# Replacing residues in a nanobody against an Lrp/AsnC family regulator

The target is an Lrp/AsnC family transcriptional regulator from an Alphaproteobacteria bacterium, and the sequence used may be just one of its domains.

Target sequence: MHCIFVQLRCHPGKTYEVADEIYRREIVSELYSTSGEYDLLMKIYLEDGVDIGKWINDNIANIPGISRSLTTLTFRAF

The binder is a 126-residue nanobody (VHH).

Starting sequence: QVQLVESGGGLVQAGGSLRLSCAASGRGFSDQSMGWFRQAQGKEREFVATIFPFGGRAYYTNSVKGRFTISRDDATNTVYLQMNSLKPEDTAIYYCAADPAIFSRRYEEEEQYQYWGQGTQVTVSS

The two are predicted to dock like this:
């Protein structure tokens, strides 16, 4: 299992709808509302060998209401 | 910091109804997941229900589906548990809990929740 984080910036007024769709898809381990440049922080576990870029395109990028995203790979918990 | 205070517990006959309240203080209530857990004497604390922010989706343990309803009022920072058709096996201390995540797949696990109330006793007599 690999842990990745995806931060989402949503179009104005769309954060609720984006969060609701993320709930419906059951794709995150945890979801947070955040301040700053992004609105949502997703914590996701993926099986080893998964093509992360393709997975994001298939499961996240097609959610209506997202203006940009940032994916952060992780290597080791301290 | 979030402080949680439960109320509304008591003694009720089987088949009766009771409404628990959980008053939250502190920051961020409207962005937090809220849950109810219960602990019967001699047993581990178990998940009862959770309600997520933003649309108020709720999830329940199977034994309470159709009988219990969790709700939240963000204007008053309060979570409710409406308990109908109560059974003696519902007897427990009921705890309110809060999780800063707006969603977690681990919503049934007590370790996911960072803040806890002190509990309110519910006793259902036959």

The site spans a helix running from the target's Tyr16 to Arg24, a loop from Glu26 to Val28, and a strand from Ser29 to Ser33, with Leu40 in another strand. Numbering is sequential along each chain and follows no antibody scheme.

All structures and binding changes here are computed, and none has been confirmed by measurement. Each step modifies the running best, initially the starting design, which has no reliably modelled position on the target.

## Step 1. Phe54→Arg and Gly55→Leu

Predicted affinity following Phe54→Arg and Gly55→Leu, with the running best as reference, is roughly maintained. These CDR2 replacements exchange an aromatic ring for a positive charge and add bulk at a flexible glycine. Neither design settles into a dependable pose, so there are no contacts to compare. The starting design stays.

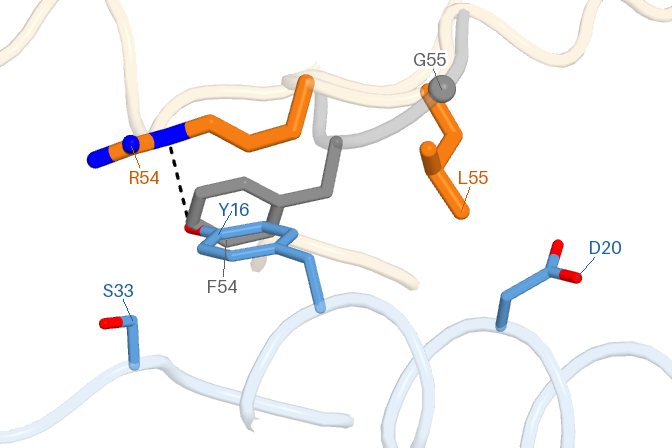
Phe54→Arg and Gly55→Leu with the target's Tyr16, Asp20 and Ser33, showing old side chains in gray, new ones in orange and target residues in blue. Dashes in these pictures mark polar contacts in a single prediction; the text goes by what most predictions agree on, which may be fewer bonds.

## Step 2. Arg105→Met and Gln112→Asp

Next to the running best, the Arg105→Met, Gln112→Asp variant is predicted to bind worse. Both replacements make CDR3 more negative, which may suit a site bearing several acidic residues poorly. Without a reliable pose that remains a guess, and the pair is dropped.

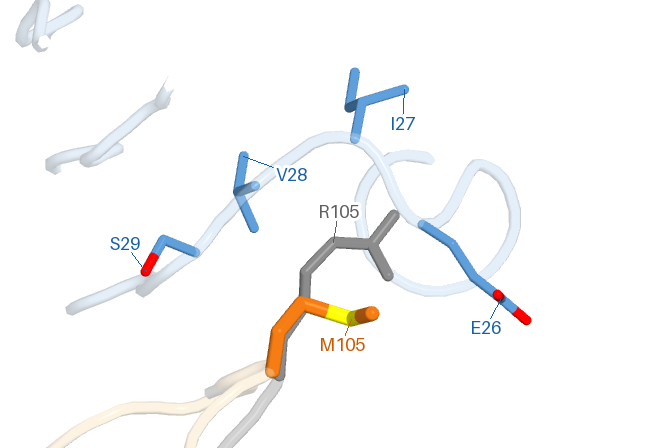
Arg105→Met beside the target's Glu26, Ile27, Val28 and Ser29.

## Step 3. Ala101→Phe and Ile102→Trp

For the Ala101→Phe, Ile102→Trp variant, computed binding is weaker than that of the running best. Two large rings give CDR3 more hydrophobic surface, yet the binder's placement stays uncertain. No contacts are available to explain the decline, and neither replacement is kept.

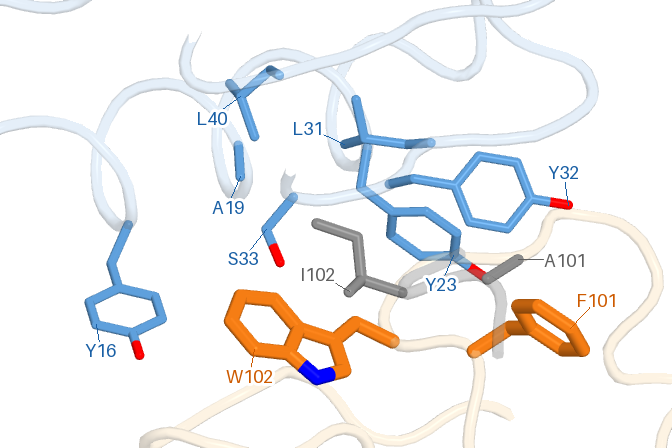
Ala101→Phe and Ile102→Trp with target residues including Tyr23, Leu31, Tyr32 and Ser33.

## Step 4. Arg57→Tyr and Phe103→Tyr

Following Arg57→Tyr and Phe103→Tyr, predicted affinity increases over the running best. A well-defined pose now appears. In CDR2, Tyr57 hydrogen-bonds to the target's Asp20 and rests against both Asp20 and Tyr23. In CDR3, Tyr103 packs against the target's Tyr23 and Val28 and forms a backbone-to-backbone hydrogen bond with Leu31.

Tyrosine offers a flat surface for packing and a hydroxyl for hydrogen bonding, which plausibly suits this partly aromatic, partly polar patch. This step cannot divide the credit between the two replacements, and both are carried forward.

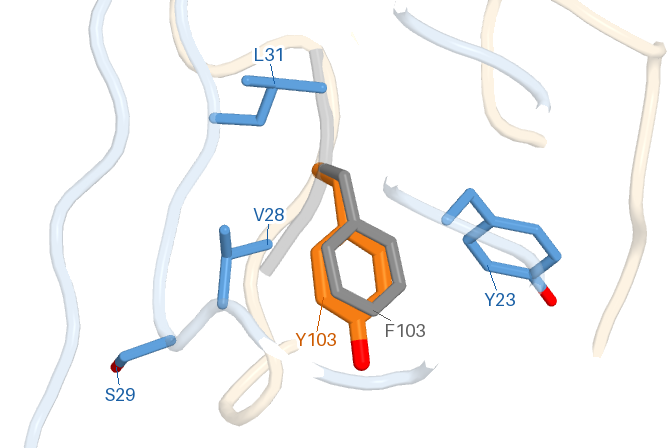
Phe103→Tyr among the target's Tyr23, Val28, Ser29 and Leu31.

## Step 5. Tyr57→Phe

Compared with the running best, the Tyr57→Phe variant is expected to bind far worse. Phenylalanine keeps the ring and lacks only the hydroxyl, yet the pose is no longer dependable. This single change suggests that the hydrogen bond to the target's Asp20 helps anchor the binder and that packing alone is insufficient. Tyr57 stays.

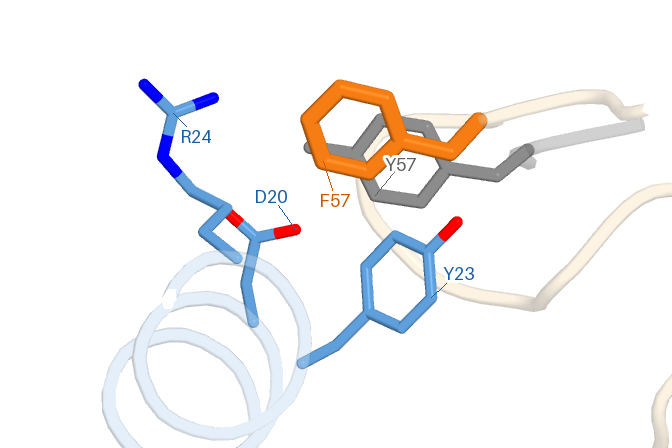
Tyr57→Phe near the target's Asp20, Tyr23 and Arg24.

## Step 6. Pro100→Phe and Ser104→Tyr

With Pro100→Phe and Ser104→Tyr, modelled binding is much weaker than that of the running best. In CDR3, Pro100 only grazes the target's Tyr32, and Ser104 lightly brushes Ser29 and Glu30. Aromatic rings at both positions leave no reliable pose, perhaps through crowding or a change in loop shape. Light contact evidently does not guarantee spare room, and the pair is discarded.

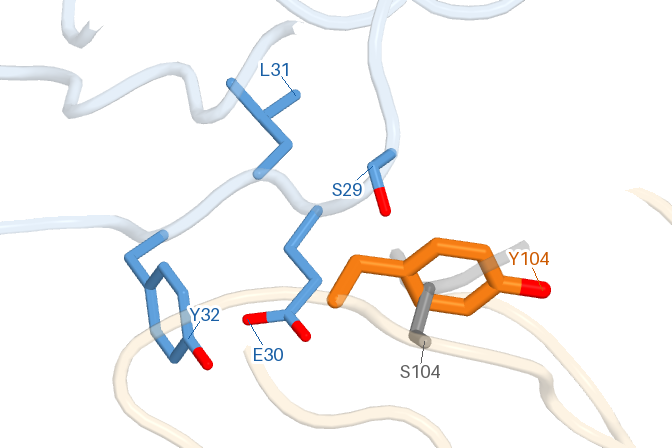
Ser104→Tyr, with the variant laid onto the earlier design's pose, beside the target's Ser29, Glu30, Leu31 and Tyr32.

## Step 7. Tyr57→Lys and Ala101→Phe

Predicted affinity after Tyr57→Lys and Ala101→Phe decreases sharply relative to the running best. Lysine could in principle pair with the target's Asp20, but it lacks the ring that lies against Tyr23. Phenylalanine may also be too large where Ala101 meets the target's Tyr32. Either could explain why the pose becomes uncertain, and neither is kept.

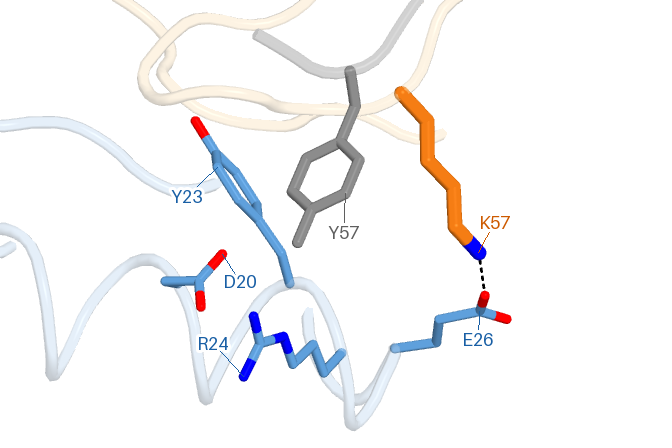
Tyr57→Lys near the target's Asp20, Tyr23, Arg24 and Glu26.

## Step 8. Tyr103→Phe and Arg105→His

Next to the running best, the Tyr103→Phe, Arg105→His variant binds far worse in the prediction. Tyr103, which sits against the target's Tyr23 and Val28, loses its hydroxyl. Arg105 hydrogen-bonds to the backbone of the target's Val28, pairs its own backbone with Ser29 and packs there too. Histidine is shorter and mostly uncharged, so it may not reproduce that reach. No trustworthy pose remains to separate the effects, and both original residues stay.

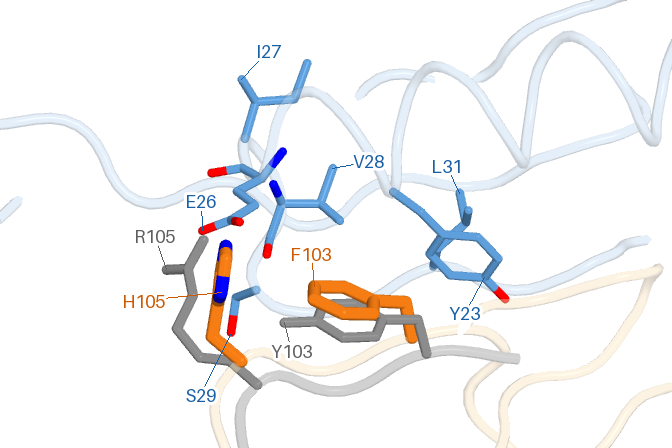
Tyr103→Phe and Arg105→His with the target's Tyr23, Glu26, Ile27, Val28, Ser29 and Leu31.

## Step 9. Pro100→Met

The Pro100→Met variant has weaker predicted binding than the running best. Methionine, like proline, makes only glancing contact with the target's Tyr32, so the contacts do not explain the loss. Proline restricts backbone motion and may help hold CDR3 in shape, which would also fit step 6. Pro100 is retained.

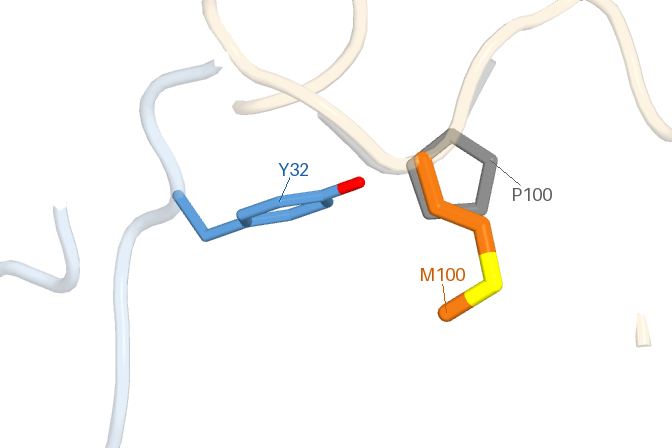
Pro100→Met beside the target's Tyr32.

## Step 10. Tyr57→Gly and Ala101→Ser

Following Tyr57→Gly and Ala101→Ser, computed affinity falls far below that of the running best. Glycine removes the whole side chain that engages the target's Asp20 and Tyr23, while serine puts a polar group where alanine meets Tyr32. The binder can no longer be placed with confidence. Given step 5, losing Tyr57 could be enough, so little is learned about serine. Both replacements are dropped.

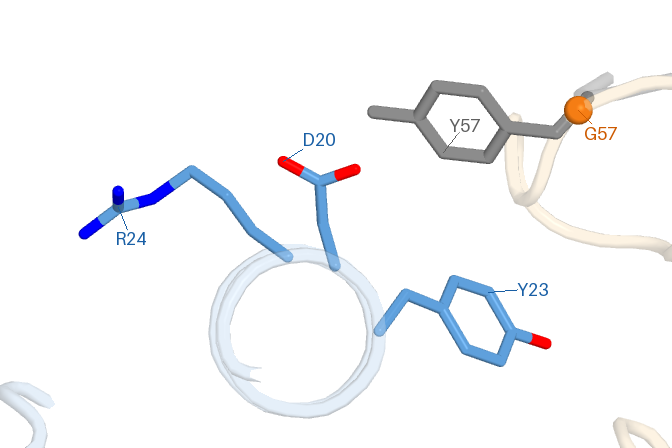
Tyr57→Gly near the target's Asp20, Tyr23 and Arg24.

## Step 11. Pro53→Phe

Compared with the running best, the Pro53→Phe variant is predicted to bind better. Pro53 in CDR2 has no consistent contact with the target, whereas phenylalanine reaches the target's Tyr16. The binder's neighbouring Phe54 leaves Tyr16 and packs against Asp20 and Tyr23 instead. The gain probably comes from the two rings covering more of the helix between them. Phe53 joins the running best.

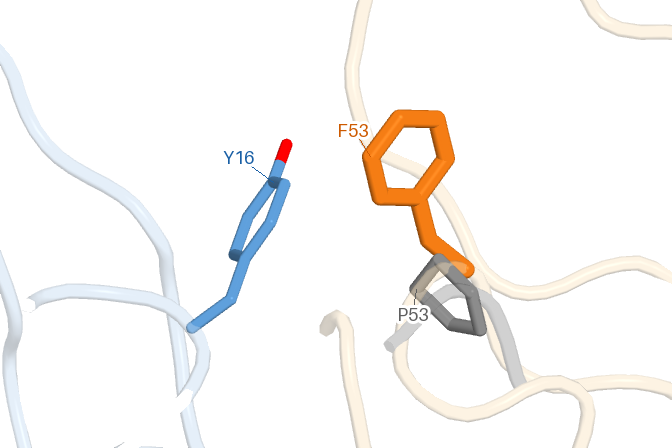
Pro53→Phe beside the target's Tyr16.

## Step 12. Tyr59→Phe and Tyr103→Trp

For the Tyr59→Phe, Tyr103→Trp variant, expected binding is much weaker than that of the running best. Tyr59 in CDR2 hydrogen-bonds to the target's Tyr23 and packs against it, while phenylalanine scarcely reaches it. Trp103 preserves the contacts of Tyr103 and adds one with the target's Ser29, but the binder's Tyr57 stops packing against Asp20.

The larger ring may shift the binder, or the loosened hold on the target's Tyr23 may matter. An added contact does not ensure a better design, and the pair is set aside.

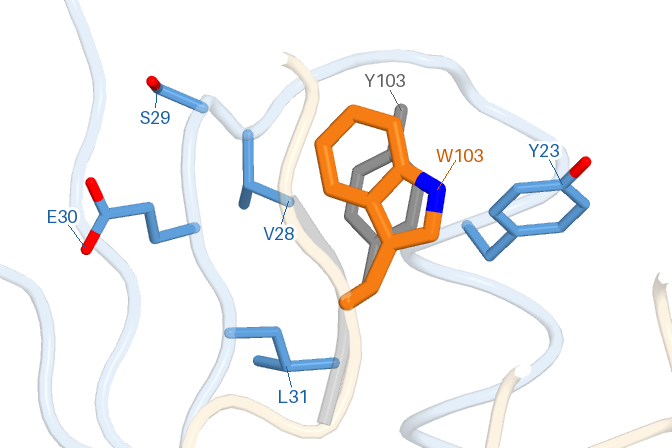
Tyr103→Trp among the target's Tyr23, Val28, Ser29, Glu30 and Leu31.

## Step 13. Ile102→Thr and Ser104→Gly

Modelled affinity after Ile102→Thr and Ser104→Gly decreases greatly, with the running best as reference. Ile102 lies along the target's Leu31, Tyr32 and Ser33 and shares a backbone hydrogen bond with Leu31. Threonine offers less hydrophobic surface, and glycine at 104 makes the loop more flexible. Both could loosen CDR3 from the strand, consistent with the loss of a defined pose. Neither is kept.

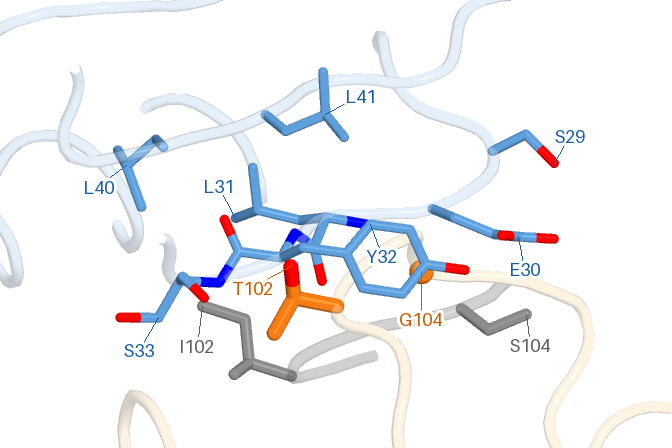
Ile102→Thr and Ser104→Gly, with the variant laid onto the earlier design's pose, near the target's Ser29 to Ser33, Leu40 and Leu41.

## Step 14. Phe54→Val and Gln112→Lys

Next to the running best, the Phe54→Val, Gln112→Lys variant is computed to bind better. Valine keeps the packing against the target's Ala19 and Tyr23 but gives up Asp20, as does the binder's Tyr57. Gln112 hardly reaches the target's Glu30, whereas lysine packs against it, forms a salt bridge with it and hydrogen-bonds to Tyr32.

Charge pairing is an appealing explanation, although the smaller valine may also fit the helix more comfortably. Neither replacement is tested alone, and both are carried forward.

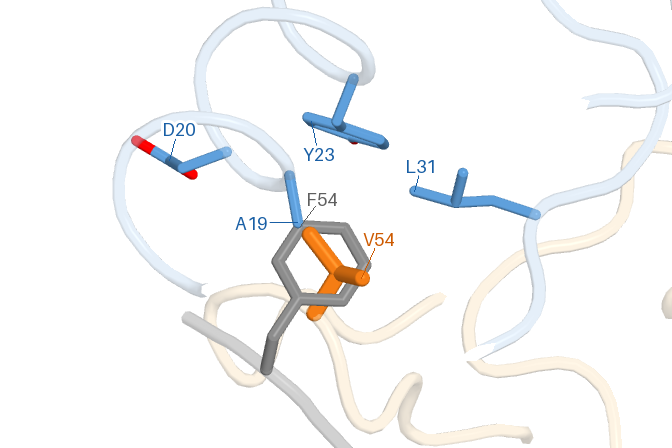
Phe54→Val among the target's Ala19, Asp20, Tyr23 and Leu31.

## Step 15. Pro100→Lys and Ser104→Gln

With Pro100→Lys and Ser104→Gln, predicted binding is far weaker than that of the running best. Two compact residues that only skim the target's strand become long and flexible, and the pose turns unreliable. Losing proline may again disturb CDR3, though this pair cannot establish that. The running best is unchanged.

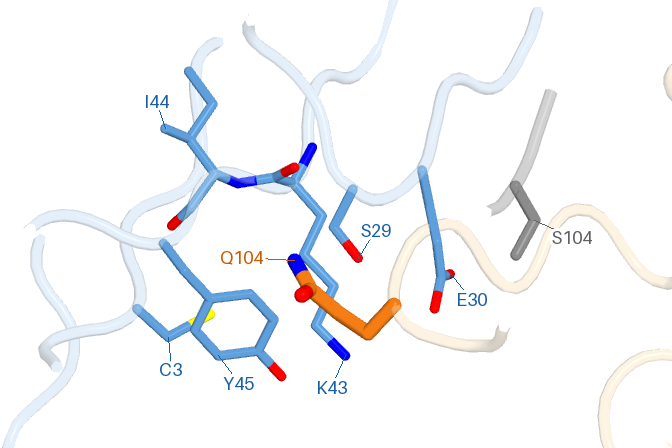
Ser104→Gln, with the variant laid onto the earlier design's pose, near target residues including Ser29, Glu30, Lys43 and Tyr45.

## Step 16. Ser104→Gln

Following Ser104→Gln alone, predicted affinity decreases relative to the running best. Glutamine hydrogen-bonds to the target's Glu30 and packs against it, but other contacts disappear. The binder's Arg106 loses its salt bridge to Glu30, Arg105 its hydrogen bond to the Glu26 backbone, and Val54 its packing against Tyr23.

The new contact seems to cost more than it returns in this setting, so Ser104 stays. The milder decline than in step 15 suggests that Lys100 adds to the loss there.

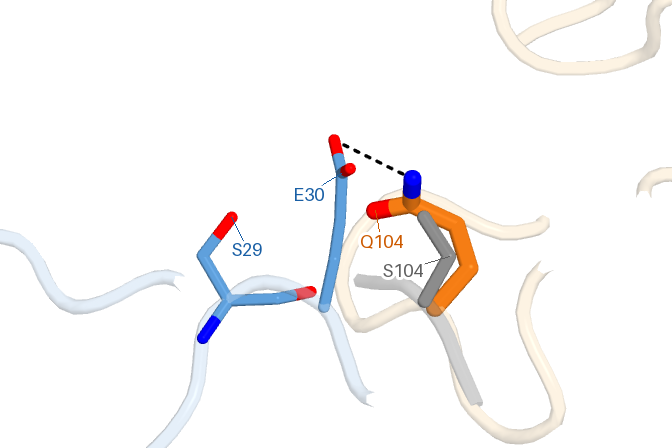
Ser104→Gln beside the target's Ser29 and Glu30.

## Step 17. Glu109→Asp

Compared with the running best, the Glu109→Asp variant is expected to bind worse. Neither side chain makes lasting contact with the target, and the charge is unchanged. Even so, the binder's Arg105 loses its bond to the target's Glu26 backbone, Arg106 its salt bridge to Glu30, and Lys112 its packing against Glu30, while Tyr103 gains contact with Ser29. Glu109 may therefore support the shape of CDR3 indirectly, and it is retained.

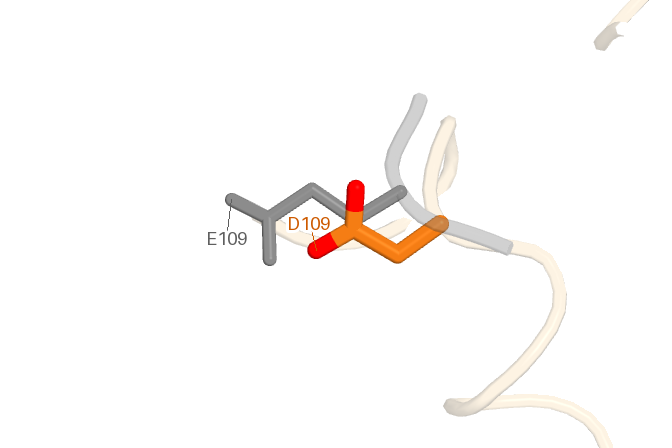
Glu109→Asp, with no target residue close enough to be drawn.

## Step 18. Tyr59→Lys and Ser104→Gln

For the Tyr59→Lys, Ser104→Gln variant, modelled binding is stronger than that of the running best. Lys59 gives up the hydrogen bond to the target's Tyr23 and only brushes that residue, while the binder's Phe52 now packs against it. Gln104 again hydrogen-bonds to and packs against the target's Glu30. The binder's Arg106 loses its salt bridge there, and Lys112 loses its packing against Glu30 and its hydrogen bond to Tyr32.

Since Gln104 alone is unfavorable, Lys59 appears to tip the balance, by itself or together with glutamine. It may let Phe52 approach or add helpful positive charge. The Tyr59 hydrogen bond also proves dispensable here, so its loss need not explain step 12. Both replacements are carried forward.

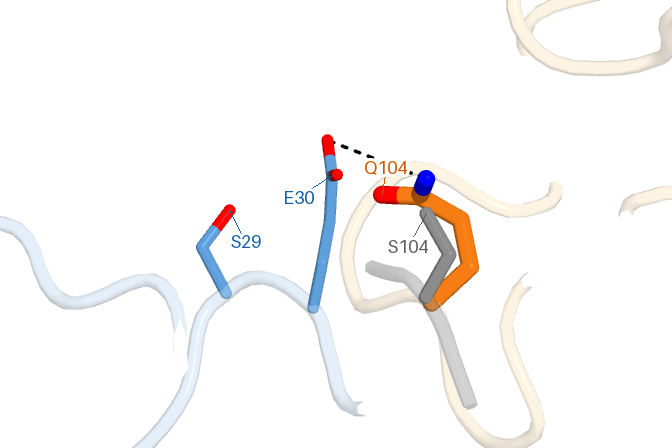
Ser104→Gln with the target's Ser29 and Glu30.

## Step 19. Arg105→Phe

Predicted affinity following Arg105→Phe drops steeply from that of the running best. Phenylalanine preserves the backbone pairing and packing with the target's Ser29 but loses the hydrogen bonds to the backbone of Glu26 and Val28. Arginine can donate hydrogen bonds to backbone carbonyls, whereas a phenyl ring cannot. That difference, along with the lost charge, probably explains the decline and fits steps 2 and 8. Arg105 stays.

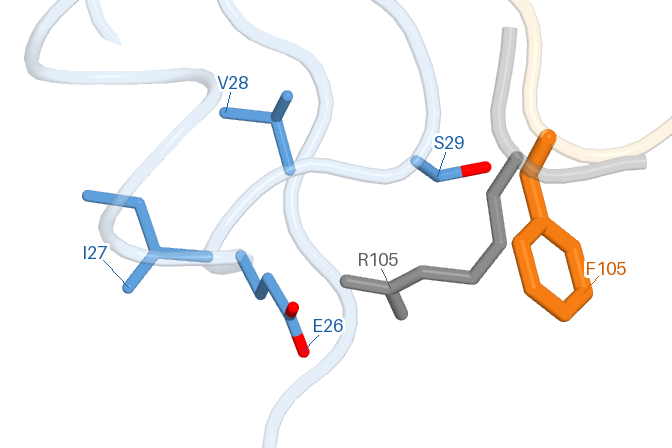
Arg105→Phe beside the target's Glu26, Ile27, Val28 and Ser29.

## The resulting design

The overall best is the design from step 18, which has a confidently modelled interface and far better predicted binding than the start. It carries Pro53→Phe, Phe54→Val, Arg57→Tyr, Tyr59→Lys, Phe103→Tyr, Ser104→Gln and Gln112→Lys.

Final sequence: QVQLVESGGGLVQAGGSLRLSCAASGRGFSDQSMGWFRQAQGKEREFVATIFFVGGYAKYTNSVKGRFTISRDDATNTVYLQMNSLKPEDTAIYYCAADPAIYQRRYEEEEKYQYWGQGTQVTVSS

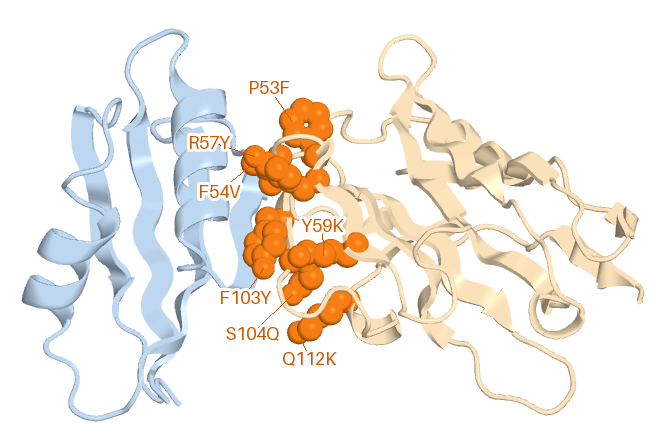
The whole final complex, with the target in pale blue, the binder in pale orange and side chains that differ from the start as orange spheres.

## What this target wants from a binder

On the helix, the predictions favor aromatic and hydrophobic cover from CDR2 with a polar anchor. The binder's Phe53 meets the target's Tyr16, Val54 meets Ala19 and Tyr23, and Phe52 also meets Tyr23. Position 57 calls for tyrosine, whose hydroxyl bonds to the target's Asp20 while its ring packs against Asp20 and Tyr23.

Along the strand and loop, they favor a CDR3 that pairs backbone to backbone with the target's Leu31 and Ser29. Its side chains are a small Ala101 against the target's Tyr32, a hydrophobic Ile102 along Leu31 to Ser33, and Tyr103 against Tyr23 and Val28, although these three are only varied in pairs of replacements. Position 105 calls for arginine, bonding to the backbone of the target's Glu26 and Val28. The target's Glu30 takes a salt bridge from Lys112 and a hydrogen bond from Gln104, the latter favored only alongside Lys59.

The predictions argue against removing the binder's Tyr57 hydroxyl or replacing Arg105 and, less conclusively, against larger rings at positions 100 to 104. They also favor keeping Pro100 and Glu109, which touch the target little or not at all but may hold the binding loop in shape.